Mutating a minibinder against a bacterial GNAT family N-acetyltransferase

Our starting design is a 65-residue minibinder that lays its first and third helices across the strands of a bacterial GNAT family N-acetyltransferase. Every structure and outcome here is a prediction, and none rests on a binding measurement.

The target: MDFKLKELGQDEFAFHLEDEGRNVGEITWTEMSDVMVVEYTFVEETLRHHGLAKKLLDRAAQYAREKGFKIEPVCSYAAVAFDRYKEYDDVKM

The starting design: QSRLEVIARRLRRIARTMNREDGVAYFLYQLIREALQNGDEDKAFYYYIAFMRYRYEHRGDRYSQ

Co-folded model of the target and the binder:
């Protein structure tokens, strides 16, 4: 499975998770200076609950660390994950 | 670009398709507009996050998980 960075519009970006060319999930955010506002997480229905949403969030967190960004989690998955796992504390606003 | 500029652009795009009959969403939208008009970056950001969280929680969308 491969992550692809997509520019969806001005200020709007996503990672798409691709499995053999198929888009099976995505995480979407808006960049505001040094903040990523994570607004949307999607995993294909048949692939849910197999850890793919966490993989998407981990990739977004890695991107934030590379860029020096902080994340504001708007979508419920990201918000719950940030409360649950300490490994995201370095990218919290 | 500043947070004010990004929020203003995003809000204009959202306004084109938002449900104006949702009074809470419209109230939060107005708060962001006021903060943008005043150049208050902290308030604009705070209300923008509250607005986006409200929209997420009330969109009835099952593929957000």
């Amino acid at each position: 499975m491969d992550f692809k960075l997509k520019e969806l519009g001005q200020d709007e970006f996503a990672f798409h998770l691709e499995d053999e060319g198929r888009n099976v999930g995505e995480i979407t955010w808006t960049e505001m200076s040094d903040v990523m506002v994570v607004e949307y997480t999607f995993v294909e229905e048949t692939l849910r609950h197999h850890g793919l949403a966490k993989k998407l969030l981990d990739r977004a967190a890695q991107y934030a660390r590379e860029k020096g960004f902080k994340i504001e989690p708007v979508c419920s998955y990201a918000a719950v994950a940030f409360d649950r796992y300490k490994e995201y504390d370095d990218v919290k606003m | 670009q500043s947070r004010l500029e990004v929020i203003a652009r995003r809000l204009r795009r959202i306004a084109r398709t938002m449900n104006r009959e949702d009074g809470v969403a419209y109230f939060l939208y107005q708060l962001i507009r006021e903060a943008l008009q005043n150049g208050d970056e902290d308030k604009a950001f705070y209300y923008y996050i509250a607005f986006m969280r409200y929209r997420y929680e009330h969109r009835g969308d099952r593929y957000s998980q």

The binder's V6, I7, F45 and Y48 gather around the target's M32. Arginines on helix 1 pair with the target's D11, D34 and E39, while helix 3 runs past the target's V37, E72 and V74 to S76. We compare each candidate with the reference, meaning the best design so far. Mutations are always in the binder.

We begin with R9G/R10K/F45M. R9 forms a salt bridge with the target's D11, R10 engages its T30 and E39, and F45 rests among its M32, V35, E72 and M93. The candidate ranks worse. G9 has no stable contact, K10 keeps the old partners and adds E12, and M45 reaches only M32 and V35. The missing charge or the missing ring could be responsible, but we cannot separate them here.

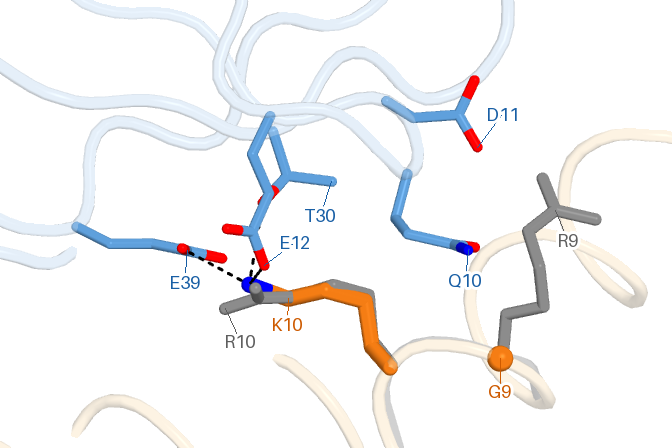
R10K and R9G near the target's Q10, D11, E12, T30 and E39, with old side chains gray, new ones orange and target residues blue. Dashes in these pictures mark polar contacts in a single prediction; some don't hold up in repeat predictions, and the text doesn't count them.

R9E alone reverses the charge of the residue that lies against the target's Q10 and pairs with D11. The calculation disfavors it. The glutamate only grazes Q10, and the salt bridge is gone. An acid is probably a poor neighbor for this acidic loop.

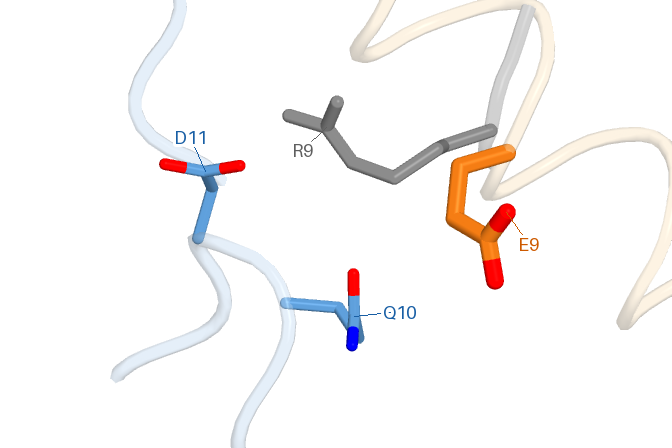
R9E beside the target's Q10 and D11.

Out in the binder's tail, Y63I replaces a tyrosine that leans on the target's Y40. The ranking is essentially unchanged. Isoleucine finds no lasting partner, which suggests that the aromatic contact contributes little.

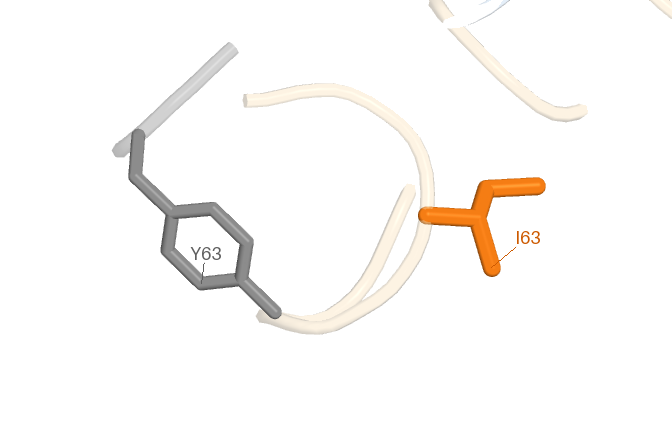
Y63I, with the old binder superimposed on the new pose and no target residue near enough to draw.

I7K puts a charge in place of a hydrophobic side chain touching the target's M32. The predicted loss is large. The calculation can no longer place the binder reliably, so we have no new contacts to read. A likely reason is the cost of burying a charge among nonpolar groups.

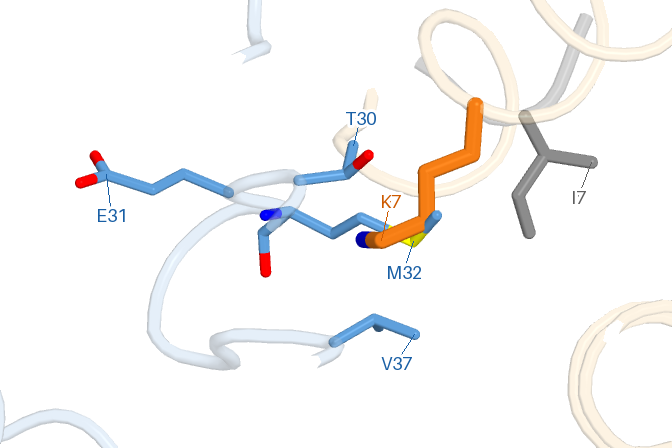
I7K, with the variant laid onto the earlier pose, near the target's T30, E31, M32 and V37.

Next comes V6I/Y56F/R62I. V6 touches the target's D11 and M32, Y56 lies against its C75 and hydrogen-bonds to S76, and R62 has no regular partner. This combination ranks worse. I6 keeps the same neighbors, and I62 only brushes the target. F56, lacking the hydroxyl, gives up S76 and sits against E39 and V74 instead. Those lost hydrogen bonds may matter, though no mutation is isolated.

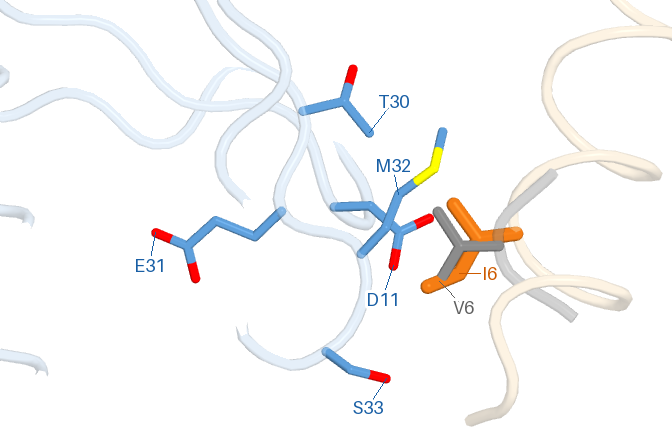
V6I among the target's D11, T30, E31, M32 and S33.

Y48H shrinks an aromatic residue that lies against the target's M32. The result is a predicted loss. Histidine still reaches M32, but the binder's R3, F45 and I49 lose hold of M32, E72 and V74, respectively. The smaller, more polar ring perhaps supports the surrounding packing less well.

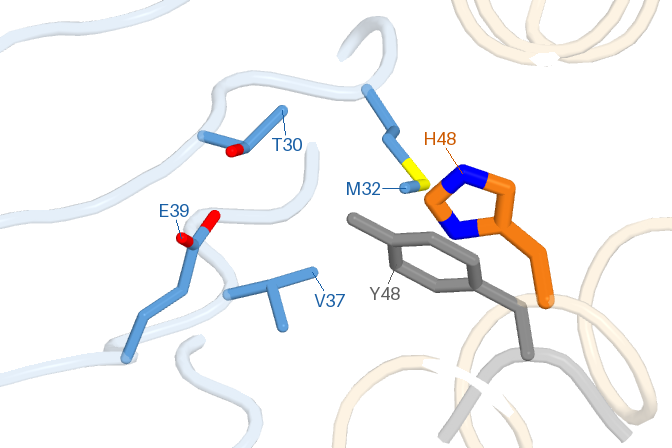
Y48H with the target's T30, M32, V37 and E39.

S64R lengthens a tail residue that has no consistent contact. It ranks about level with the reference. The arginine meets the target's F42, and its backbone hydrogen-bonds to the target's R48. New contacts on a presumably mobile tail need not bring a gain.

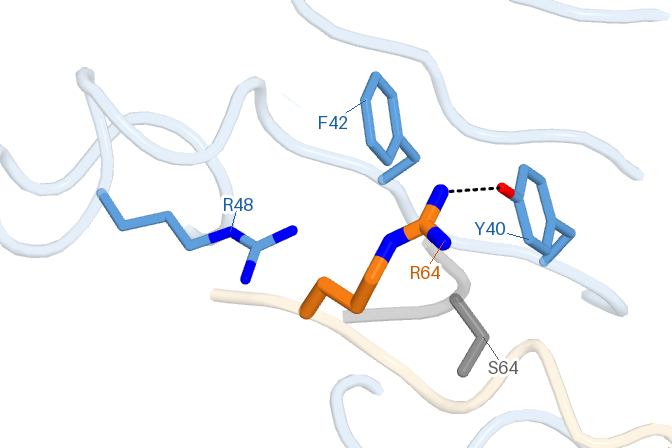
S64R near the target's Y40, F42 and R48, with the old binder laid onto the new pose.

With F45L we change just the ring that sits among the target's M32, V35, E72 and M93. This is strongly disfavored, and no dependable binding pose emerges. Leucine is hydrophobic too, so the site seems to need the size and flat shape of phenylalanine. That would fit the shorter contact list of methionine earlier.

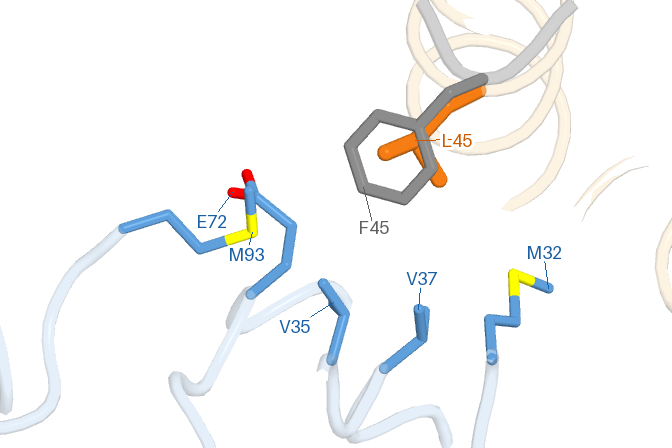
F45L amid the target's M32, V35, V37, E72 and M93.

Y63T tries a small polar residue where tyrosine meets the target's Y40. The calculation sees no real difference. Like isoleucine, threonine makes no persistent contact, so this tyrosine again looks dispensable.

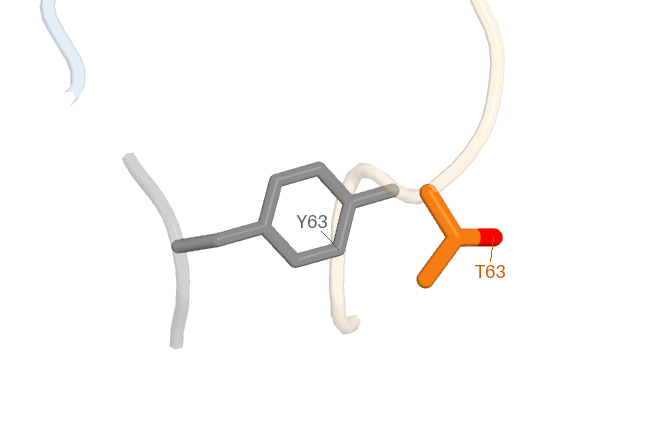
Y63T, with the old binder overlaid on the new pose and no target residue within drawing range.

I7L changes the branching of the side chain touching the target's M32. The ranking holds about where it was. Leucine keeps that contact, with small rearrangements nearby. Taken with the lysine result, this suggests that hydrophobic character matters more here than exact shape.

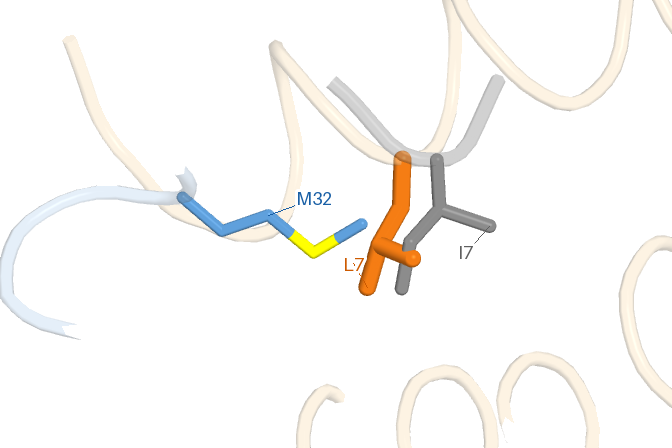
I7L next to the target's M32.

Y56D puts a short acid in place of the tyrosine that touches the target's C75 and hydrogen-bonds to S76. We get a predicted gain, and this becomes the reference. Aspartate keeps C75 and the bond to the S76 backbone, and the binder's R59 now meets the target's Y40, although hydrogen bonds to T30 and P73 disappear. A carboxylate may be a good acceptor for the backbone NH at the start of the target's helix, a role phenylalanine could not play.

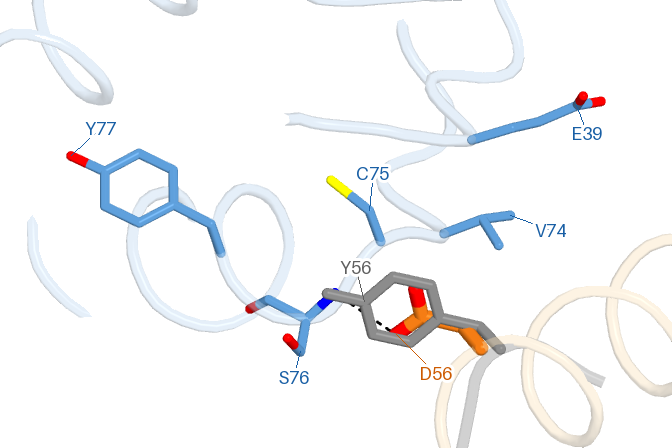
Y56D with the target's E39, V74, C75, S76 and Y77.

On this background, D42A removes a charge from helix 3 at a position with no sustained target contact. The effect is neutral. Alanine makes none either, so the position probably lies outside the working interface.

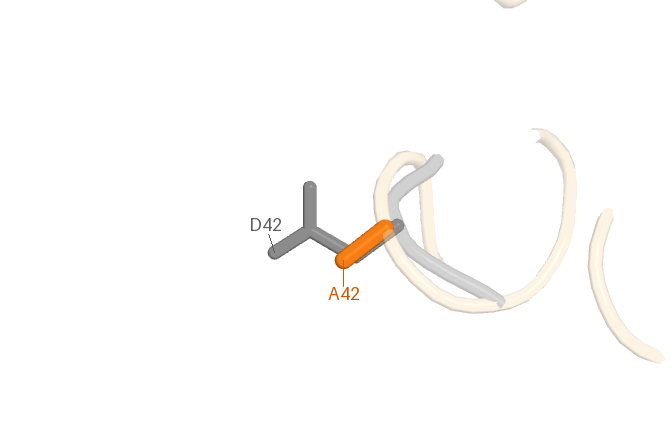
D42A, with no target residue close enough to show.

R9Q/R10L/R13Y replaces arginines that, in the current reference, form salt bridges with the target's D11, E12 and E39. The candidate ranks far worse. All the replacements merely skim the surface, and the binder's R59 leaves Y40. We cannot apportion the loss, but this acidic patch appears to need positive partners.

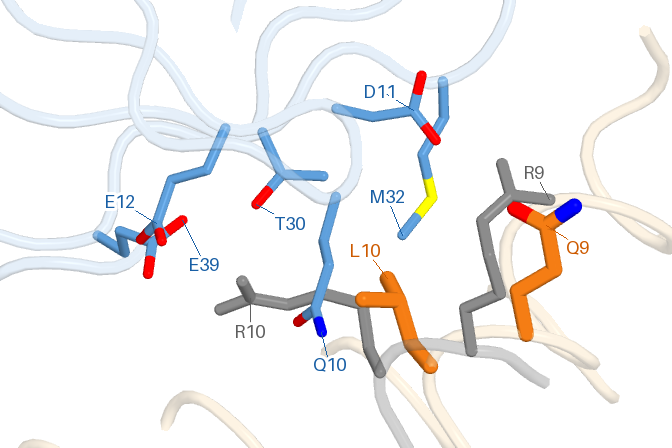
R10L and R9Q near the target's Q10, D11, E12, T30, M32 and E39.

In R9N/R53H/Y63Q, the outgoing R9 pairs with the target's D11, R53 pairs with its E72 and touches V74, and Y63 now lies against its F42 and R48. The calculation disfavors the set. N9 hydrogen-bonds to Q10, H53 retains only V74, and Q63 only F42. Since earlier changes at position 63 were tolerated, the lost salt bridges are the likelier cause.

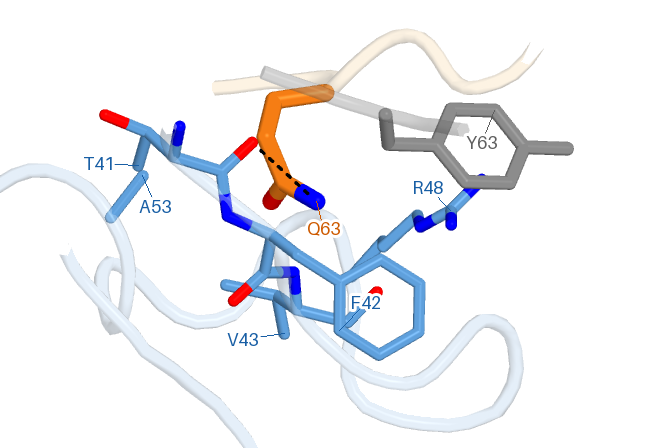
Y63Q near the target's T41, F42, V43, R48 and A53, with the old binder laid onto the new pose.

L11T makes a helix 1 residue smaller and more polar, at a site with no steady hold on the target. It is favored, and we carry it forward with Y56D. Threonine has no direct partner either, but the binder's Q1 gains a backbone hydrogen bond to the target's S33, and R10 regains its bond to T30. The helix may settle differently, though the contacts offer no direct explanation.

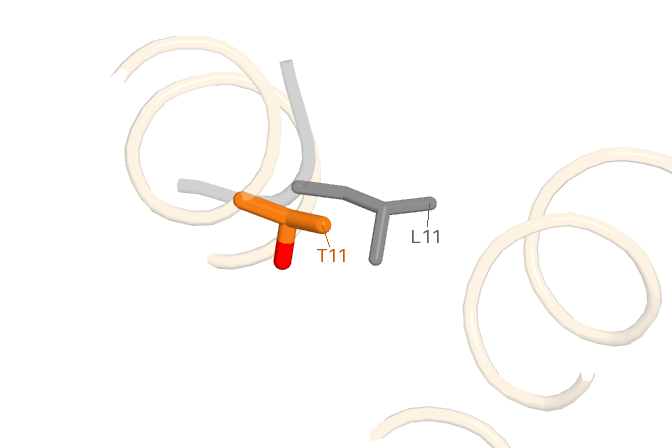
L11T, with no target residue near enough to appear.

Now consider R13K/I49V/S64H. R13 bonds to the target's Q10 backbone and pairs with E12, I49 touches its V37, E72 and V74, and S64 just grazes its R48. This candidate ranks better and becomes the reference. K13 keeps the E12 salt bridge, V49 gives up V37 as the binder's F45 reaches it, and H64 settles against the target's T41 and Y77. The binder's R53 loses its salt bridge to E72, so that pair seems not to be essential. Better packing may explain the gain, but credit belongs to the set.

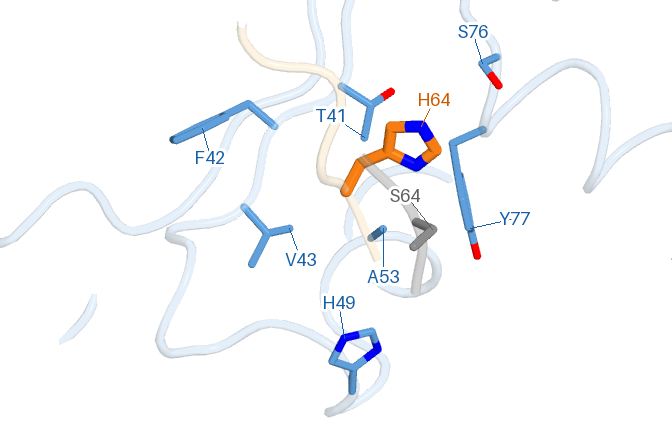
S64H among the target's T41, F42, V43, H49, A53, S76 and Y77.

That design, carrying L11T/R13K/I49V/Y56D/S64H, is the best overall. It ranks far better than the start, and its interface is predicted with confidence.

The final design: QSRLEVIARRTRKIARTMNREDGVAYFLYQLIREALQNGDEDKAFYYYVAFMRYRDEHRGDRYHQ

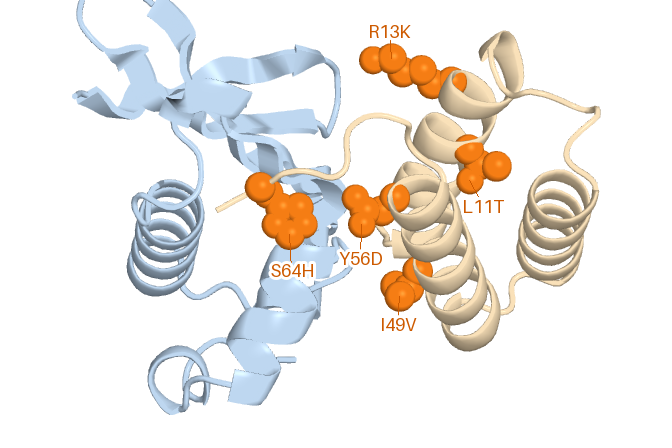
The whole final complex, with the target pale blue, the binder pale orange and side chains that differ from the start as orange spheres.

So what does this target want? The predictions favor a hydrophobic cluster around its M32, with isoleucine or leucine at binder position 7, phenylalanine at 45 and tyrosine at 48. They favor positive side chains at 9, 10 and 13, facing the target's D11, E12 and E39, and aspartate at 56, against the backbone of its S76. Threonine at 11 is favored for less clear reasons, and valine at 49 and histidine at 64 have support only as part of a set. Positions 42 and 63 look forgiving. The calculations argue against lysine at 7, leucine at 45, histidine at 48, an acid at 9, and stripping the positive charges from the binding face of helix 1.